The target was the DUF1090 domain-containing protein from Gilliamella.

Target sequence: MKSAIRLLSKLSIITLVTAFSVNSYATSNDEYRGLTCDAKKQAIQTKINQAKTANNTNEVTGLEKALQEVNTNCKDETLEEKYKRIVVEKTQNVTDKTKELVEKTKEYAKDKLNANQDKIDALKSKLNDAEKELTEAKNNLADYYNKLKAK

Starting minibinder: NSNQTLPEVIAEYDRDFKAVRDKLEELLARTKNTDSQEELDEIIEQLDKLEIRLIAVKNEFLQGIDDAFAQ

Modelled complex:
Amino acid sequence: MKSAIRLLSKLSIITLVTAFSVNSYATSNDEYRGLTCDAKKQAIQTKINQAKTANNTNEVTGLEKALQEVNTNCKDETLEEKYKRIVVEKTQNVTDKTKELVEKTKEYAKDKLNANQDKIDALKSKLNDAEKELTEAKNNLADYYNKLKAK
Amino acid sequence: NSNQTLPEVIAEYDRDFKAVRDKLEELLARTKNTDSQEELDEIIEQLDKLEIRLIAVKNEFLQGIDDAFAQ
Repeated sequence: MKSAIRLLSKLSIITLVTAFSVNSYATSNDEYRGLTCDAKKQAIQTKINQAKTANNTNEVTGLEKALQEVNTNCKDETLEEKYKRIVVEKTQNVTDKTKELVEKTKEYAKDKLNANQDKIDALKSKLNDAEKELTEAKNNLADYYNKLKAK
Repeated sequence: NSNQTLPEVIAEYDRDFKAVRDKLEELLARTKNTDSQEELDEIIEQLDKLEIRLIAVKNEFLQGIDDAFAQ
């Protein structure tokens, strides 16, 4: 019976990771915040305007249908969901970079003939960068949590 | 089940991940400094265990975040 309750909640970090693992979130490189539905509507409207200028009536019709779908169905991510998702993403990146370094160290140990030291050093640098990003995400989540509990 | 606050969950992750990271640096340094096949085989075995531990540390962290917000 616990699984039915979790399906209704949708706020579990494990569920978020499963649901969003291949969503190309790279569309926002600059920590765009809080306006996902509005940003989608504006992007679709911009494409509609461009399609009208090009006299592409079929594209206009498809984009207007897409805009209607967003107007009807889009729900903004809560601040809790946003901060949790960012921590999940940065934690996964740190984990992936650490795992890559583990695997390259194993290759180095197994072969020991011509270890790829440049690749090891590059992976260490990428791991350090990922750790910095996770630290920032953890701080932001903790700040939100502290404000929530202070009330 | 857990009574941990989010700061306590983060502190536990930071401690546990630092231990994983420090062990990885130790194993890398040992790999660079040995030609002993017996030691290299031991290092590979420890790297396999470290990967399992790494995944457990991540999973415990993510679960701890959910638990802290649920209380």

Nothing was measured at the bench; every structure and every effect on binding was a model's prediction.

The first variant was L6E+L28E. In the starting binder, Leu6 rested on the target's Leu141 and Tyr145, and Leu28 on its Thr105, Tyr108 and Ile120. Predicted affinity was higher, so this became the reference, the design on which changes were built and against which they were judged. Glu6 had no lasting contact, Glu28 kept only Thr105, and the binder's second helix let go of target Ile13. These losses did not explain the gain.

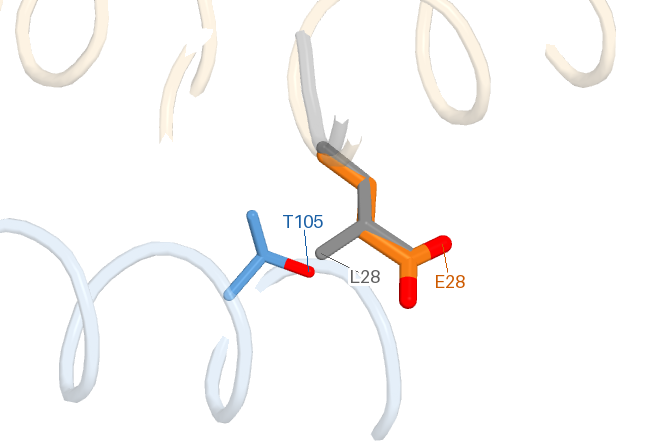
L28E beside target Thr105, with the old side chain in gray, the new one in orange and the target in blue. The close-ups each come from a single predicted structure, whose polar contacts are dashed; only those that persist from model to model count as bonds in the text.

Next came F17Y+E28L+Q46E. In the binder's first helix, Phe17 lay against target Val94 and Thr98, and Glu28 against Thr105; Gln46, in the second helix, had no partner. The variant was expected to be a much weaker binder. Tyr17 hydrogen-bonded to target Thr98 and Glu131, and Leu28 regained its original contacts. The binder shifted, engaging target Leu127, Leu134 and Lys138 but leaving Leu113, an exchange that may have been unfavorable.

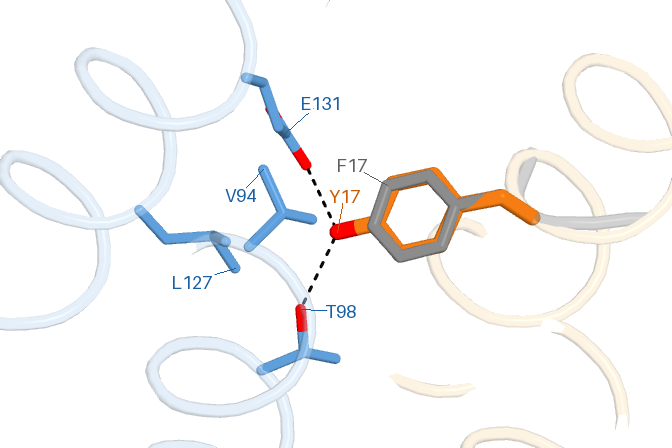
F17Y with target Val94, Thr98, Leu127 and Glu131.

In N1S+E6L+E28L, Asn1 and Glu6 had no steady partners, while Glu28 touched target Thr105. Predicted affinity fell. The pose shifted, and both leucines recovered their starting contacts. Apart from Ser1 this was the starting sequence again, which supported the inference that at least one of the two glutamates was useful.

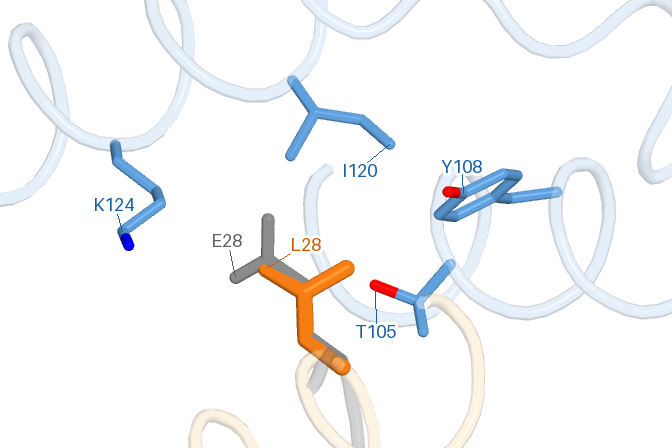
E28L with target Thr105, Tyr108, Ile120 and Lys124.

F17Y+E28L replaced the ring on target Val94 and Thr98 and the glutamate on target Thr105. The pair was predicted to be damaging. Tyr17 made its hydrogen bonds, Leu28 reached target Tyr108 and Ile120, and the binder again left Leu113. The loss had been larger with Q46E included, suggesting that Glu46 carried a cost of its own, though no contact showed why.

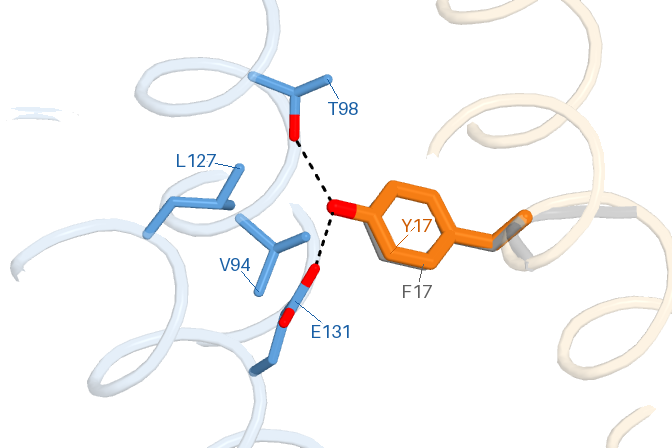
F17Y among target Val94, Thr98, Leu127 and Glu131.

Y13V+L40M altered both helices. Tyr13 only grazed target Thr91 and Val94, whereas Leu40 sat against target Ala109, Lys112 and Leu113. Predicted affinity was far lower, and the binder could not be placed reliably. Valine suits helices poorly and methionine is more flexible than leucine, so either might have loosened the fit.

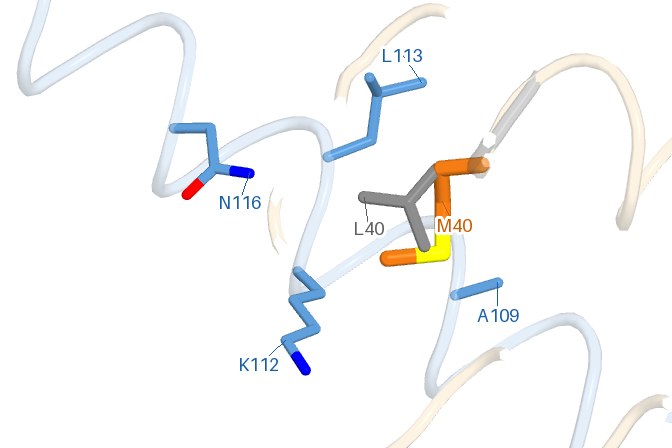
L40M laid onto the reference pose, with target Ala109, Lys112, Leu113 and Asn116.

E6L+K23R changed two first-helix residues that made no steady contact with the target. It was predicted to be tolerated, with no clear gain, and the reference stayed. Neither new side chain found a partner, although binder Ile65 picked up target Lys84. In this pose, position 6 seemed indifferent to whether it was charged or hydrophobic.

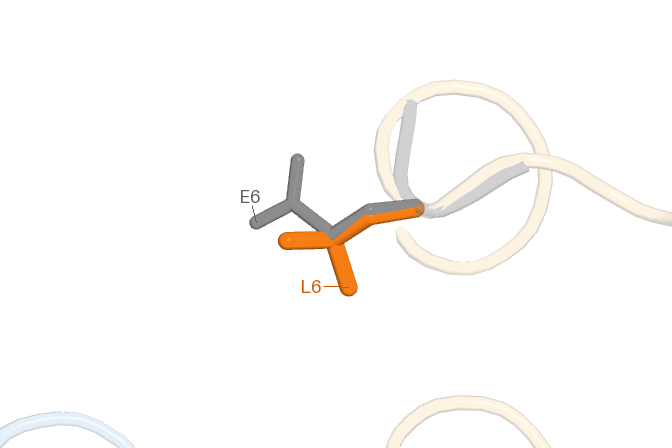
E6L, with no target residue near enough to be drawn.

F17Y+T34Q involved the ring on target Val94 and Thr98 and a loop threonine with a backbone hydrogen bond to target Lys112. A weaker binder was expected. Gln34 preserved that bond, as a backbone interaction often allows, and Tyr17 again bonded to target Thr98 and Glu131. The contacts left the decline unexplained; extra hydrogen bonds were evidently no guarantee of improvement.

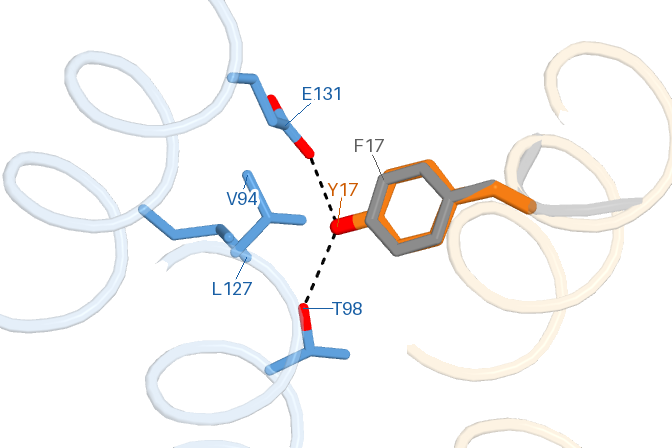
F17Y facing target Val94, Thr98, Leu127 and Glu131.

Then came F17W+D35L+F69P. Phe17 lay on target Val94 and Thr98, Asp35 formed a salt bridge with target Lys112 and a backbone bond to Asn116, and Phe69 covered target Glu80 and Lys84. Predicted affinity dropped steeply. Trp17 kept the same neighbors, but Leu35 lost the salt bridge, Pro69 made no lasting contact, and binder Asp66 parted from Lys84. The missing charge pairs and a proline disturbing the helix end were both plausible causes.

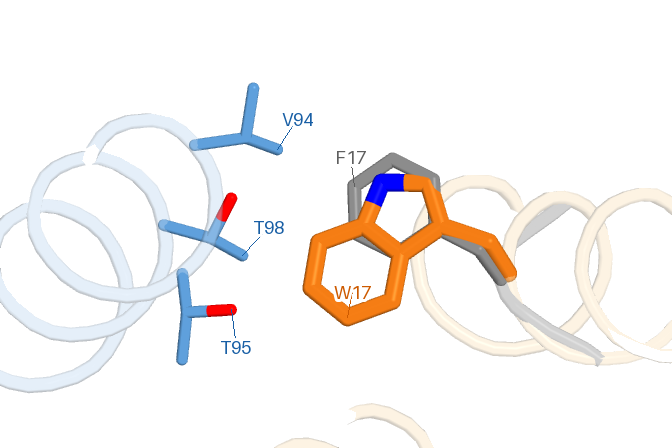
F17W with target Val94, Thr95 and Thr98.

In V20F+F69I, the valine had just brushed target Thr98, and Phe69 had rested on target Glu80 and Lys84. The combination was predicted to be damaging. Phe20 settled against target Thr98 and Val102, and binder Glu51 paired with target Lys106, but Ile69 held only Lys84. Perhaps losing the broad ring at the helix end outweighed the additions.

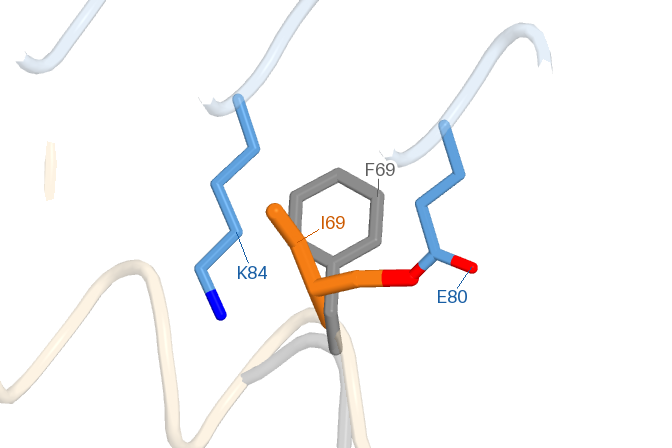
F69I with target Glu80 and Lys84.

T31F+Q37E+F61E replaced three contacting residues. Thr31 met target Tyr108 and Ala109 and made a backbone bond to Lys112; Gln37 touched target Leu113; Phe61 lay on target Val87 and Thr91. The result was expected to bind far more weakly, and no dependable pose emerged. A bulky ring may have crowded position 31, or a charge at 61 may have been a poor match for Val87, but the changes could not be separated.

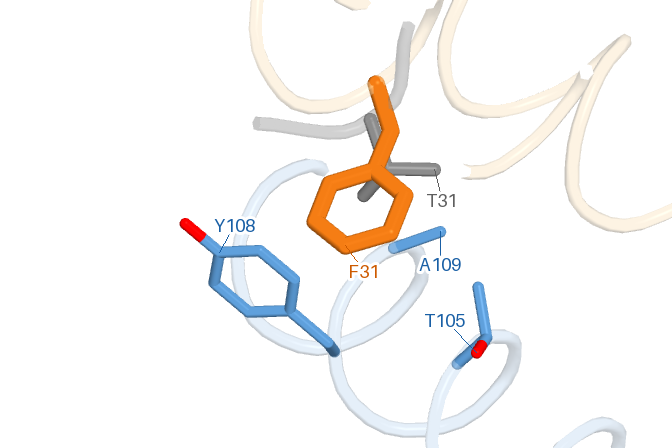
T31F laid onto the reference pose, with target Thr105, Tyr108 and Ala109.

For I10L+Q37P, the starting points were Ile10, free of steady contacts, and Gln37, on target Leu113. Predicted affinity was essentially unchanged, so neither change was kept. Leu10 remained unengaged, Pro37 only skimmed Leu113, and binder Ile65 gained target Lys84. Proline was probably acceptable because position 37 lay at the start of the second helix, where its ring disturbs little.

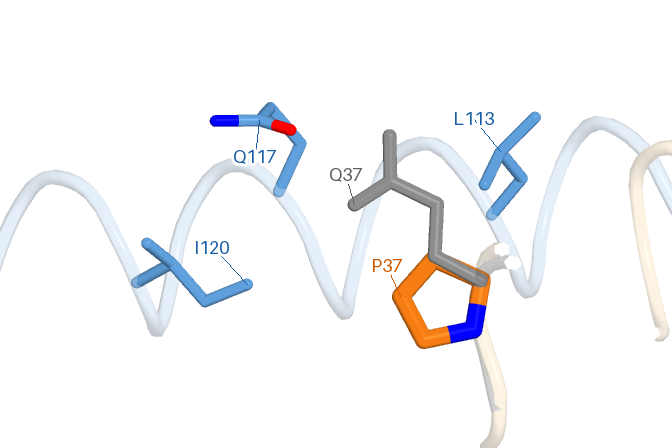
Q37P with target Leu113, Gln117 and Ile120.

F17Y+A29E+L62N changed the ring on target Val94 and Thr98, an alanine without a partner, and a leucine lying on target Val88 and Thr91. Here predicted affinity was lower. Tyr17 formed its usual bonds and binder Tyr13 reached Thr91, but Asn62 scarcely met either of the leucine's neighbors. A small polar amide was likely a poor substitute on that patch.

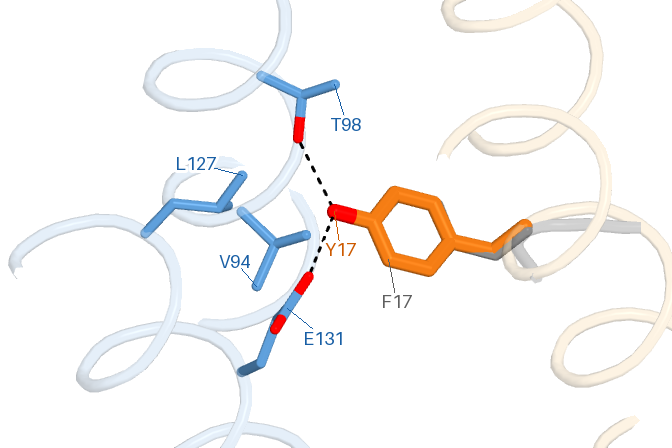
F17Y beside target Val94, Thr98, Leu127 and Glu131.

F17Y+K32P+L62K took out the same Phe17 and Leu62, along with Lys32, which had a backbone bond to target Lys112. This set was predicted to be severely damaging. Tyr17 bonded as before, Pro32 touched target Tyr108 instead of Lys112, and Lys62 hardly reached target Val88. Target Lys84 switched its salt bridge from binder Asp66 to Glu6, which also sat near the like-charged target Glu80. Proline within the first helix and poorer packing at 62 could both have contributed.

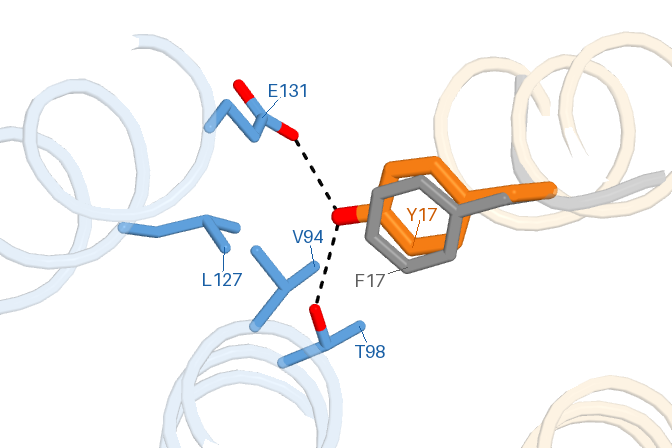
F17Y near target Val94, Thr98, Leu127 and Glu131.

In Y13L+D41E+F69I, Tyr13 had light contact with target Thr91 and Val94, Asp41 brushed target Leu113, and Phe69 covered target Glu80 and Lys84. The variant was expected to be a weaker binder. Leu13 and Glu41 sat more firmly on Thr91 and Leu113, but Ile69 kept only Lys84. Binder Phe17 also lost Thr98, Leu62 lost Thr91, and Asp66 lost its salt bridge. A second decline with Ile69 cast suspicion on that change without isolating it.

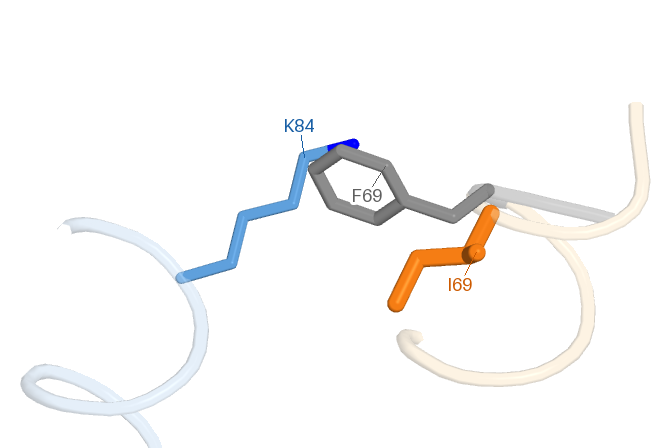
F69I beside target Lys84.

D14I+Q37Y replaced an aspartate with no steady partner and the glutamine on target Leu113. Predicted affinity went down. Ile14 found nothing to hold, while Tyr37 spread across target Leu113, Asn116, Gln117 and Ile120, and the pose moved. The larger ring may have drawn the binder into a less favorable position, or the unpartnered isoleucine may have been costly.

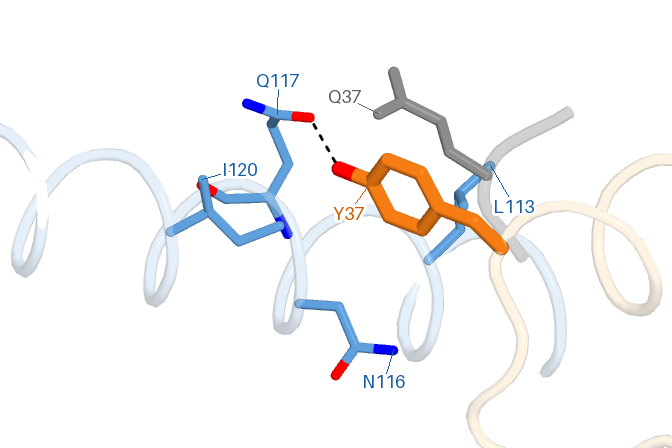
Q37Y with target Leu113, Asn116, Gln117 and Ile120.

I44V+L50D lay entirely in the second helix, where Ile44 touched target Lys106, Ala109 and Lys110, and Leu50 grazed target Val102. A much weaker binder was expected. The shorter Val44 retained only Lys110, and Asp50 had no lasting contact. Besides this thinner packing, aspartate in place of leucine may have destabilized the binder's own helix.

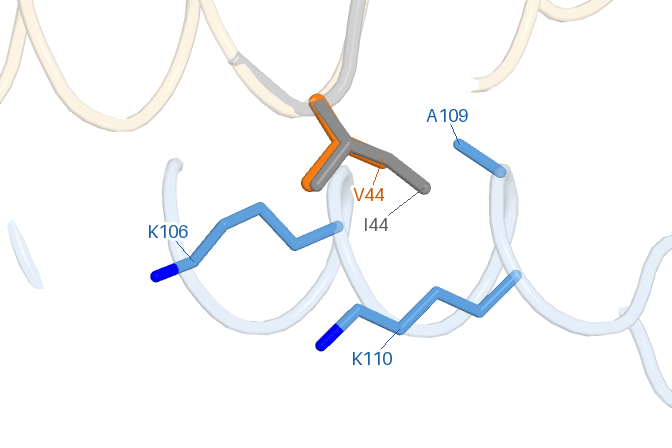
I44V with target Lys106, Ala109 and Lys110.

With E28K+D35E+L62A, the old contacts were Glu28 on target Thr105, Asp35 on target Lys112 and Asn116, and Leu62 on target Val88 and Thr91. The changes were predicted to be very damaging. Lys28 still touched Thr105, and Glu35 kept the salt bridge while adding a hydrogen bond to Asn116. Ala62, however, barely reached Val88, and binder Asp66 lost target Lys84. Likely causes were the shrunken side chain at 62 and the new positive charge near a lysine-rich surface.

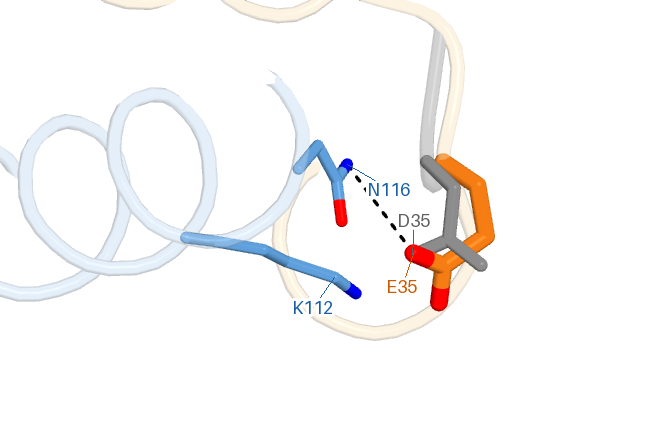
D35E with target Lys112 and Asn116.

L27K+E28Q+D41S changed Leu27, which skimmed target Thr105, Glu28, which rested on it, and Asp41, which brushed target Leu113. Predicted affinity fell sharply, with no trustworthy pose from which to read contacts. Leu27 may have helped hold the binder's helices together, and all three changes made the binder more positive, which might have suited the target's lysines poorly.

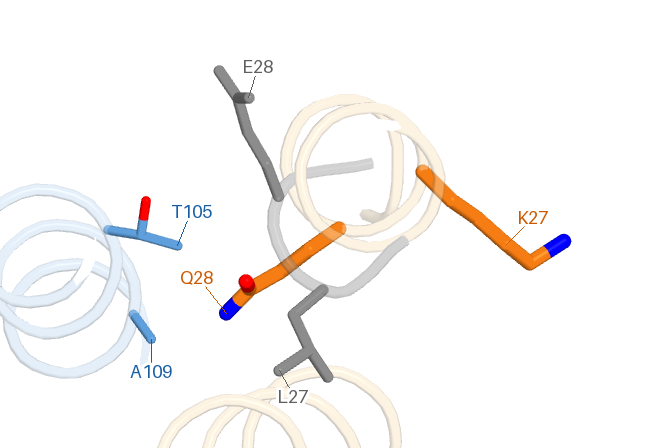
L27K+E28Q laid onto the reference pose, with target Thr105 and Ala109.

Q4R+E6L+F17Y replaced Gln4 and Glu6, neither in steady contact, and Phe17, on target Val94 and Thr98. It was predicted to be advantageous and became the reference. The pose shifted: Leu6 lay on target Leu141 and Tyr145, with a backbone bond to the latter, and Tyr17 bonded to target Thr98 and Glu131. Binder Thr5 and Pro7 also met Tyr145, and Ile10 reached target Lys138, while Gln37 and Leu40 left Leu113. Neither Leu6 nor Tyr17 had brought a gain in other combinations, so they may have cooperated to hold this pose. Arg4 had no partner, though a role for it could not be excluded.

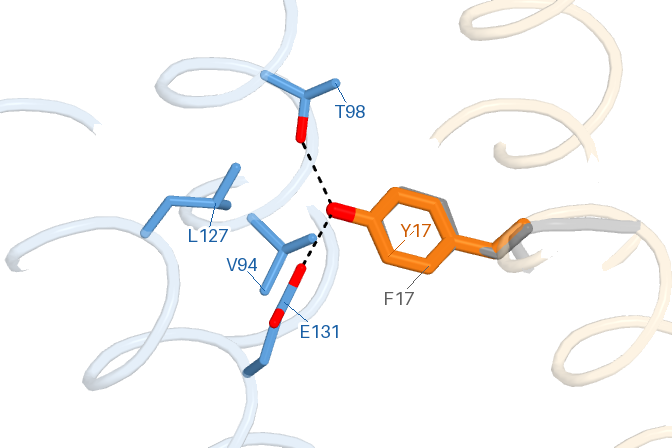
F17Y against target Val94, Thr98, Leu127 and Glu131.

That variant was the best overall. It differed from the start by Q4R+F17Y+L28E, its interface was modelled with confidence, and its predicted affinity was far higher than the starting binder's.

Final sequence: NSNRTLPEVIAEYDRDYKAVRDKLEELEARTKNTDSQEELDEIIEQLDKLEIRLIAVKNEFLQGIDDAFAQ

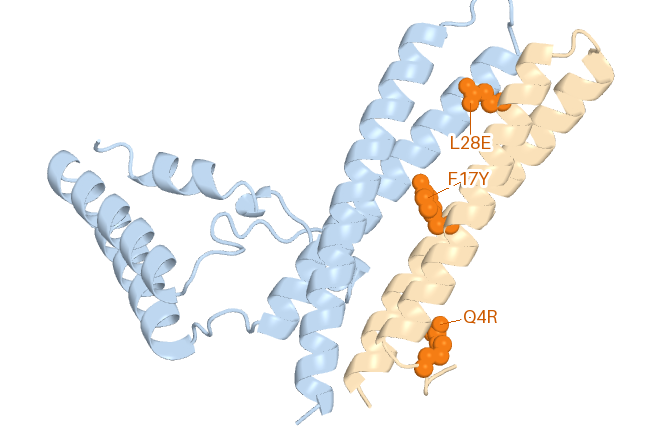
The whole final complex, with the target in pale blue, the binder in pale orange and side chains that differ from the start as orange spheres.

So what did this target want? The predictions favored hydrophobic side chains along both binder helices. Leu6 and an aromatic Phe69 shared the patch around target Leu141 and Tyr145, while Phe61 and Leu62 covered target Val87, Val88 and Thr91. Binder Leu24, Leu40, Ile44, Leu47 and Leu54 continued that strip along the target from Thr95 to Lys112. Tyrosine at 17, able both to pack and to hydrogen-bond, was favored only in the company of Leu6 and Arg4.

Around that strip, the predictions favored complementary charges: binder Asp14, Asp35 and Asp48 against target Lys138, Lys112 and Lys106, and binder Arg21 against target Glu131. Glu28 paired with target Lys124 in the final pose, and every variant that replaced it had lower predicted affinity. Although the changes always came in groups, the predictions argued against shrinking Ile44, putting small or polar residues at 62, removing the ring at 69, placing charges at 27, 50 or 61, and introducing proline late in a helix.